# Designing a nanobody against a sigma-70 region 4 domain protein

The target is a bacterial RNA polymerase sigma-70 region 4 domain-containing protein.

Target sequence: MDWEAKWQKLTPAQRLWLEVFGLQGLPDLDQRKVLSIVDSLPAREARVVRLKYGFEGTSSTLKEIGKKLIRADTGEIGVSKEIARLELKKALHRLKHPRRRKEWEEAKL

Starting nanobody, numbered sequentially along the chain: QVQLVESGGGSVQAGGSLRLSCAASGNTLSNYIVGWFRQAPGKEREGVAALAWGLDMTYYADSVKGRFTVSLDNAKNTVYLQMNSLKPEDTALYYCAARTPGDFDIVTDVGGYAYWGQGTQVTVSA

The two are predicted to dock like this:
Amino acid sequence: MDWEAKWQKLTPAQRLWLEVFGLQGLPDLDQRKVLSIVDSLPAREARVVRLKYGFEGTSSTLKEIGKKLIRADTGEIGVSKEIARLELKKALHRLKHPRRRKEWEEAKL
Amino acid sequence: QVQLVESGGGSVQAGGSLRLSCAASGNTLSNYIVGWFRQAPGKEREGVAALAWGLDMTYYADSVKGRFTVSLDNAKNTVYLQMNSLKPEDTALYYCAARTPGDFDIVTDVGGYAYWGQGTQVTVSA
């Protein structure tokens, strides 16, 4: 199946699953339970995940996400795409942590 | 850790076909996202195709869509790039590359690929 077509058919929870767990299957997932896992992250990281994978509607690019984030050092709105990427990497790493395994299993339909 | 070796490059006339092979050792390619990249002289390296075999996901750049096909023979641990209807613009050094899973929406990003083959030259004459 065409890469973009398959990606667009995935739910936000399924897109996140692939990014956290990779090529280890693609289960049906309870969107509310997955979002509860996301919202257990630090608020900034949770927001990056919600925007990136479409939990708030259309998926955002890292550049678009960067424009919405507040700079920690100045309080001004707007960070680079690379800073947004780093925030996303931290979030995905936390979501993969073994302490969240039971929550992920419970999120499977 | 996976080691990649490309083969199958050569010279062909426009309209011809070639099949590139990328044999892997050290790990199974079905555990990776596999990409094909090309670089013409003076140009940046660009992604032309990618495969996540276990998810049945394939990517093709617009310039090669309908002409190129990526596939994996899991028993031989080998990825293929079938190139049909070749054009002079397809002349380049072709690389296979592998990456760990992740970043599924930016599969053409060269910087995401950790393992690279040596490259195989494809030359398409008018």

All structures and outcomes here are computed predictions, untested by experiment.

## Round 1

The D56S/Y59S/G102E mutations are predicted to compromise affinity relative to the parent sequence, here the starting nanobody. In the parent, D56 forms a backbone hydrogen bond with target M1, Y59 packs against target W3, and G102 grazes target E19. The variant has no reliable pose. Lost aromatic packing or repulsion between glutamates could be responsible.

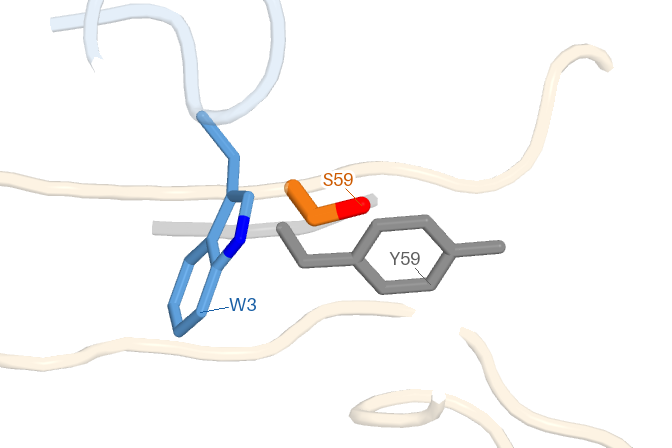
Y59S beside target W3, with the old side chain gray, the new one orange and target residues blue. The close-ups each come from a single predicted structure, whose polar contacts are dashed; the description keeps to bonds found in a majority of the models.

## Round 2

Variant G102V behaves as a compromised binder in the prediction and cannot be placed confidently. Glycine's faint contact with target E19 explains little. CDR3 may need its small size or backbone freedom, which valine and the earlier glutamate both lack.

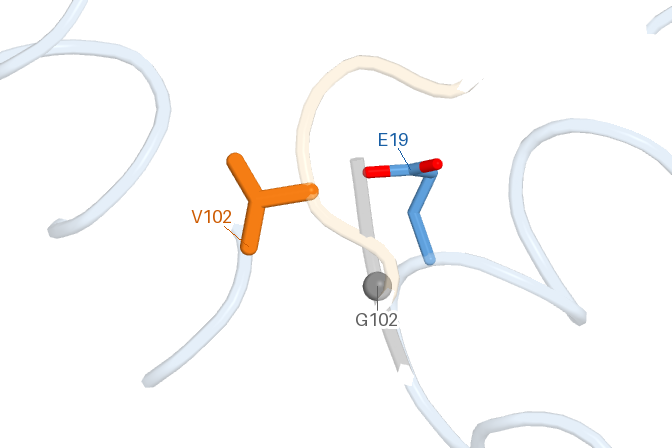
G102V near target E19.

## Round 3

The modelled interface after Y32L/T58I/F104V is plausibly far less stable, and its geometry is uncertain. Parent Y32 only brushes target L23, while T58 hydrogen-bonds to target M1 and W3. F104 packs against target W3, W7, L18, E19 and L23, a surface valine probably cannot cover, though all three mutations remain suspects.

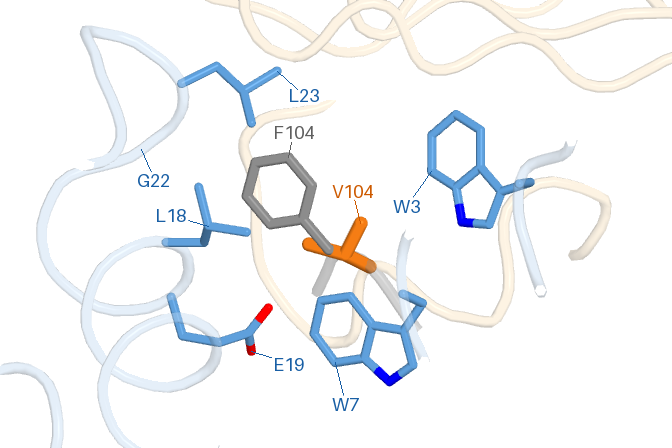
F104V with target W3, W7, L18, E19, G22 and L23.

## Round 4

The Y32P/F104L/D105E mutations lower predicted affinity, leaving no dependable pose. Parent D105 rests on target W7 and forms a salt bridge with target K52. Glutamate keeps the charge but lengthens the reach, leucine removes the ring at 104, and proline constrains CDR1. Any could contribute.

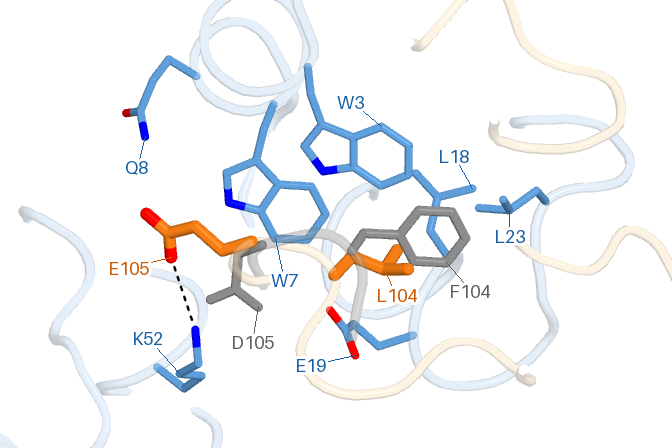
F104L/D105E with target W3, W7, L18, E19 and K52 among the residues drawn.

## Round 5

Variant I33T/L55F/F104L is predicted to be a severely compromised binder, with no trustworthy placement. Parent I33 packs on target W3, and L55 on target L18 and L23. All three mutations reshape hydrophobic contacts, so the fit around this patch may be disturbed from several sides.

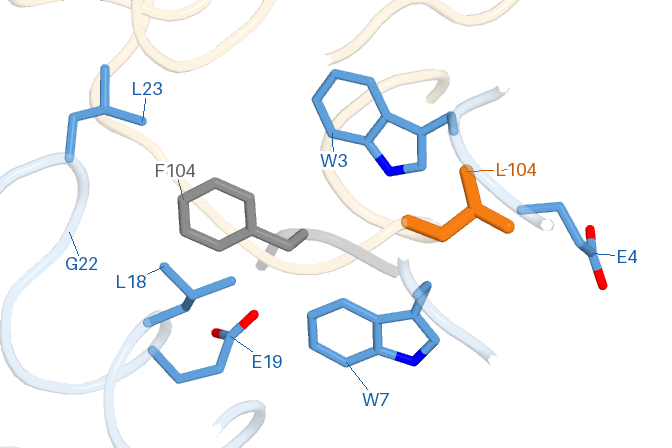
F104L laid onto the parent's pose, with target W3, W7, L18, E19 and L23 among the residues drawn.

## Round 6

The interface after Y32F/A52Y/D56E is expected to be much less stable, and no clear pose emerges. Binder A52 lies against target W3, where tyrosine may be too bulky. The other mutations are more conservative, but glutamate could disturb how position 56 meets target M1.

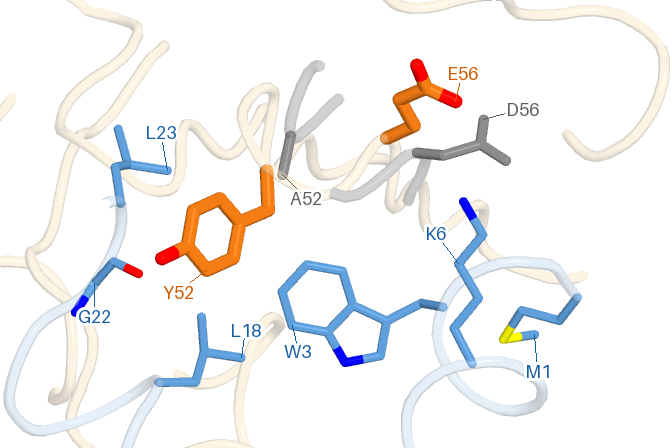
A52Y/D56E with target M1, W3, K6, L18, G22 and L23.

## Round 7

The Y32N/D103P/D105Y mutations sharply reduce predicted affinity, and the binding mode is unresolved. Both parent aspartates sit close to the like charge of target E19, so removing them might seem helpful. However, tyrosine cannot form the salt bridge to target K52, and proline may upset the backbone hydrogen bond from 103 to E19.

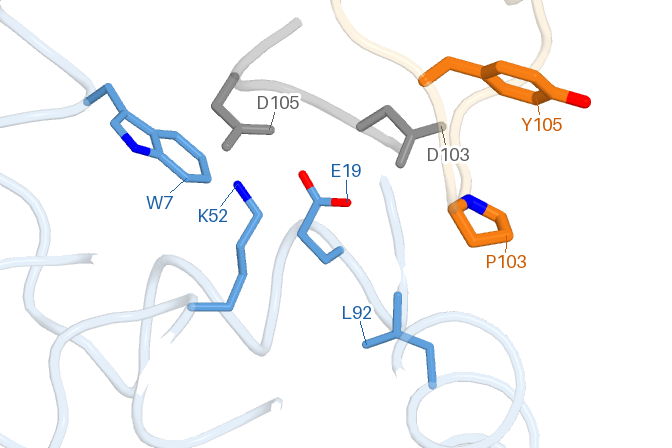
D103P/D105Y laid onto the parent's pose, with target W7, E19, K52 and L92.

## Round 8

Variant N31Q/L55F/V107F behaves as a far poorer binder in the model, without a credible pose. Parent N31 hardly reaches target L23, whereas L55 packs against it and V107 against target W3. Two added rings may crowd these existing contacts.

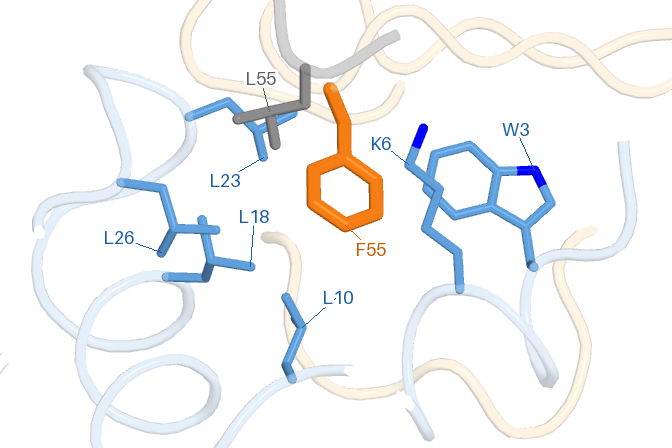
L55F with target W3, K6, L10, L18, L23 and L26.

## Round 9

The modelled interface after L55V is plausibly more stable. In CDR2, valine keeps the backbone hydrogen bond to target K6 and the packing on target L23, but gives up target L18. Meanwhile, binder M57 gains contact with target W7. A shorter side chain may let the loop settle better, consistent with the losses of both L55F variants. This becomes the parent sequence.

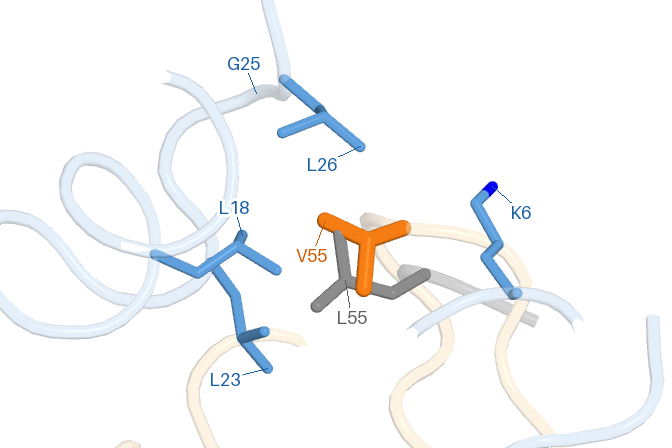
L55V with target K6, L18, L23, G25 and L26.

## Round 10

The V55M/M57V/F104H mutations greatly weaken predicted affinity, and the variant has no reliable placement. Methionine lengthens position 55 again, valine may fall short of M57's contacts with target W3, K6 and W7, and histidine brings polarity to a largely hydrophobic patch. Their effects cannot be separated.

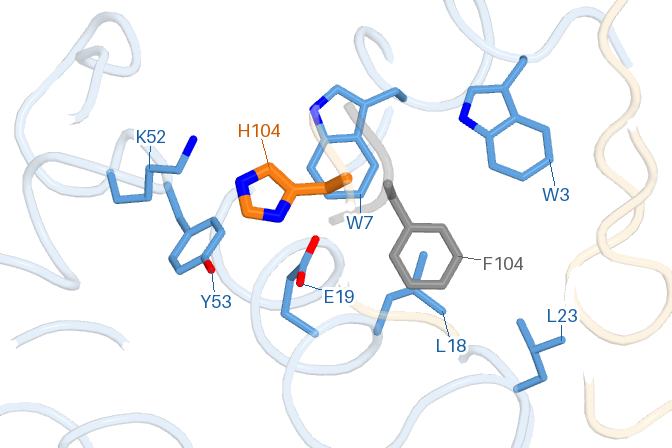
F104H laid onto the parent's pose, with target W3, W7, L18, E19 and L23 among the residues drawn.

## Round 11

Variant L51T/P101W/D103M behaves as an improved binder in the prediction. Position 51 barely meets target W3 before or after, but CDR3 reorganizes. P101 packed only on target G22 and L23. Tryptophan also covers target W3, W7, L18 and E19, and hydrogen-bonds to E19. Methionine at 103 trades a backbone hydrogen bond and a likely repulsion at E19 for packing on target L88, K89 and L92.

Binder F104 now packs only on W3, so W101 has largely taken over its role. Binder V55 and M57 gain target L26 and L10 respectively, while V55, T58 and F104 lose hydrogen bonds. Broader burial and charge relief plausibly outweigh those losses, although no mutation is isolated. All three enter the parent sequence.

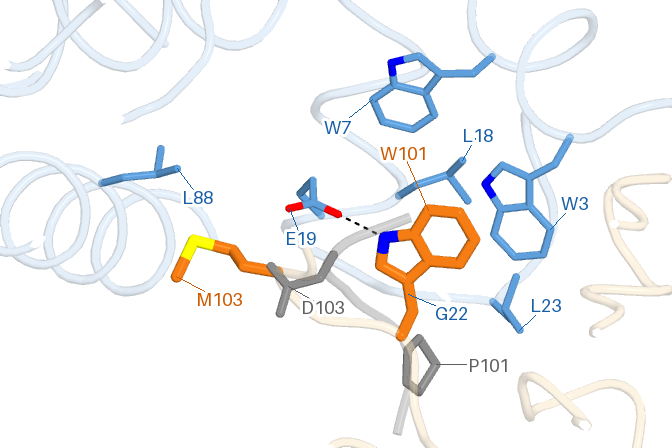
P101W/D103M with target W3, W7, L18, E19, G22, L23 and L88.

## Round 12

The predicted interface after M57D/T58R/F104I is far less stable, with no well-defined pose. Parent M57 packs against target W3, K6, W7 and L10, where a short, charged aspartate seems ill suited. Arginine could also disturb the backbone pairing of 58 with target M1 and W3, and isoleucine may fit differently against W3.

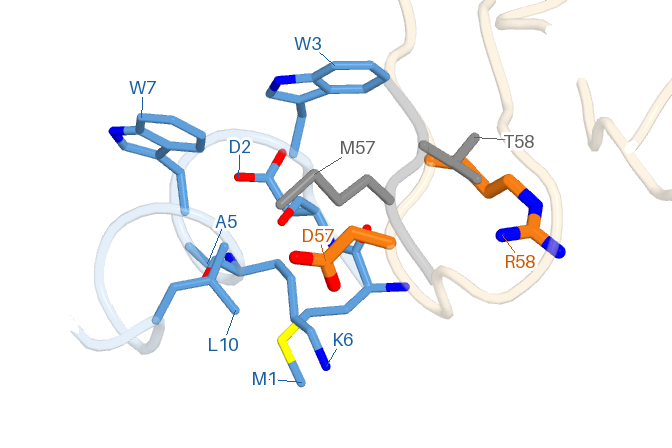
M57D/T58R laid onto the parent's pose, with target M1, W3, K6, W7 and L10 among the residues drawn.

## Round 13

The N31S/D56G/W101D mutations severely compromise predicted affinity, and no confident complex results. Aspartate at 101 removes the broad tryptophan surface and would put negative charge near target E19. That is a likely cause, but glycine also removes the side chain with which D56 hydrogen-bonds to target M1.

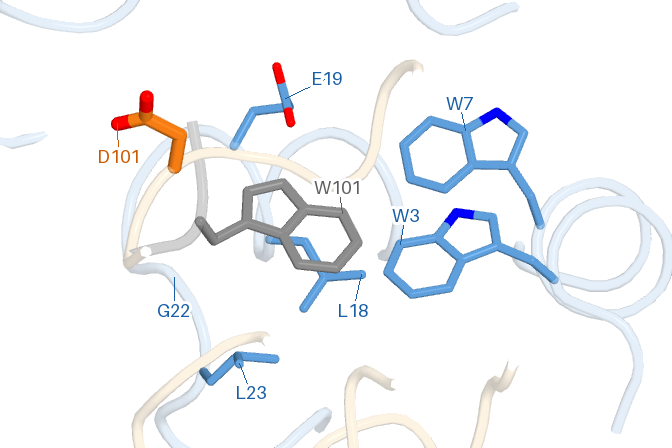
W101D laid onto the parent's pose, with target W3, W7, L18, E19, G22 and L23.

## Round 14

Variant N31R/F104M/V107P is predicted to be an improved binder. M104 and P107 pack on target W3 as their predecessors did, and R31 merely skims target L23 and Q24, so the contacts do not explain the gain. With W101 covering the patch, a flexible methionine may suffice at 104, and proline may steady CDR3. This becomes the parent sequence.

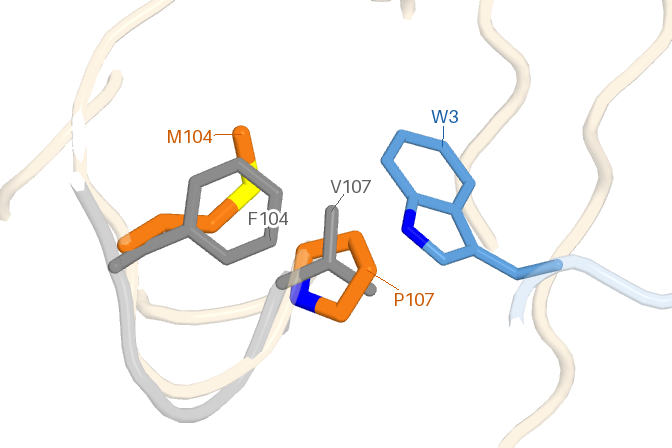
F104M/V107P beside target W3.

## Round 15

The modelled interface after Y32M/I33L/Y59R is plausibly less stable. Position 32 still grazes target L23, and 33 and 59 still pack on target W3. R59 adds a salt bridge to target E4, and binder D56 gains packing on target M1, but binder M57 loses target L10. An exposed salt bridge may be worth too little to offset altered hydrophobic packing.

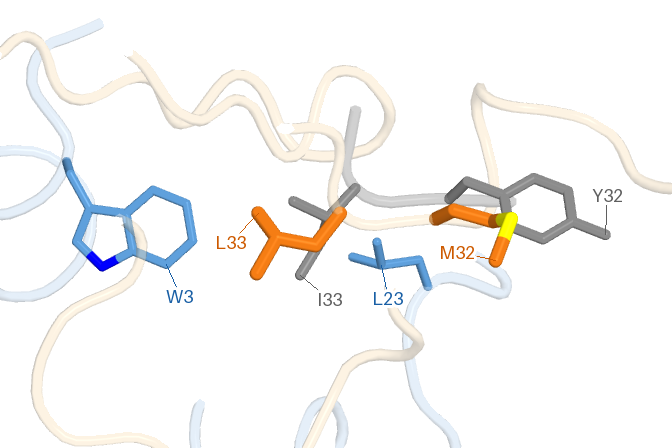
Y32M/I33L with target W3 and L23.

## Round 16

The A52V/D56S/M57F mutations cause a large drop in predicted affinity and leave the pose uncertain. Binder A52 now packs against both target W3 and L23, so valine, like tyrosine earlier, may not fit. Serine may miss D56's hydrogen bond to target M1, and a rigid ring may not follow M57's path across target W3, K6, W7 and L10.

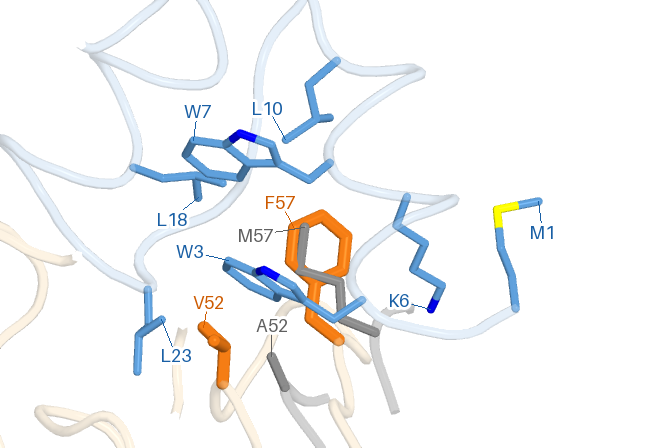
A52V/M57F with target M1, W3, K6, W7, L10, L18 and L23.

## Round 17

Variant P107S behaves as a much weaker binder in the model and has no dependable pose. Here one mutation accounts for the loss. Both valine and proline packed on target W3, suggesting that serine is too small and polar. It may also loosen the loop.

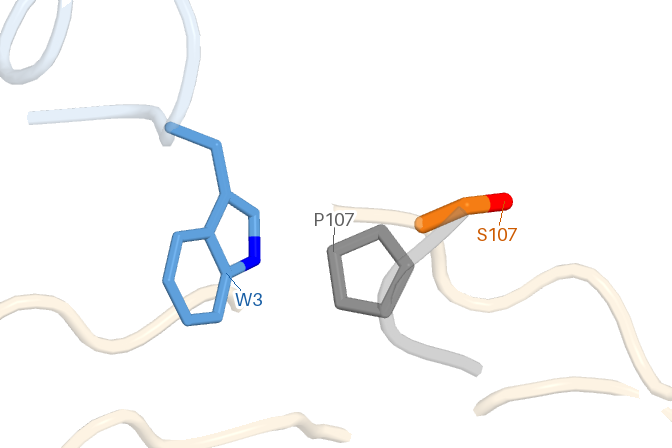
P107S beside target W3.

## What the target wants from a binder

The best design comes from round 14 and carries N31R/L51T/L55V/P101W/D103M/F104M/V107P. It has a confidently modelled interface and is predicted to bind far better than the starting nanobody.

Final sequence: QVQLVESGGGSVQAGGSLRLSCAASGNTLSRYIVGWFRQAPGKEREGVAATAWGVDMTYYADSVKGRFTVSLDNAKNTVYLQMNSLKPEDTALYYCAARTWGMMDIPTDVGGYAYWGQGTQVTVSA

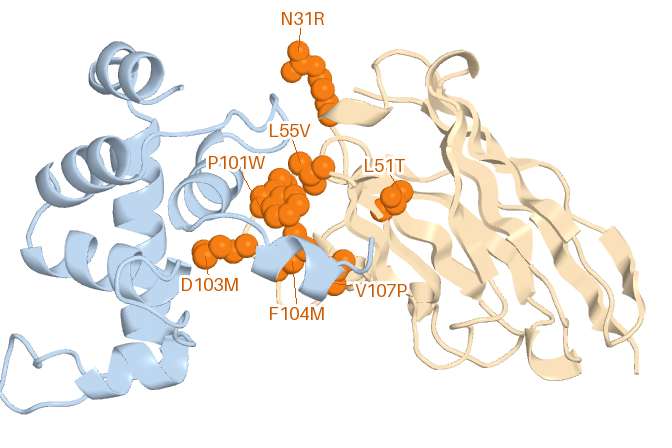
The final complex, with the target pale blue, the binder pale orange and side chains that differ from the start as orange spheres.

The predictions favor enclosing target W3 with nonpolar and aromatic side chains, supplied by binder I33, A52, M57, Y59, W101, M104 and P107. They favor a large aromatic in CDR3 across target W7, L18, E19 and L23, a role that passes from F104 to W101. Compact residues appear to suit binder 52, 55 and 107, and flexible methionines suit 57 and 103, the latter reaching target L88 and K89. Binder D56 and T58 hold the target's N-terminus through hydrogen bonds.

The predictions argue against replacing binder G102 or putting serine at 107. Less certainly, because these mutations came in groups, they disfavor extra bulk at 52 and 55, acidic residues at 57 or near target E19, and trading packing around target W3 for a peripheral salt bridge.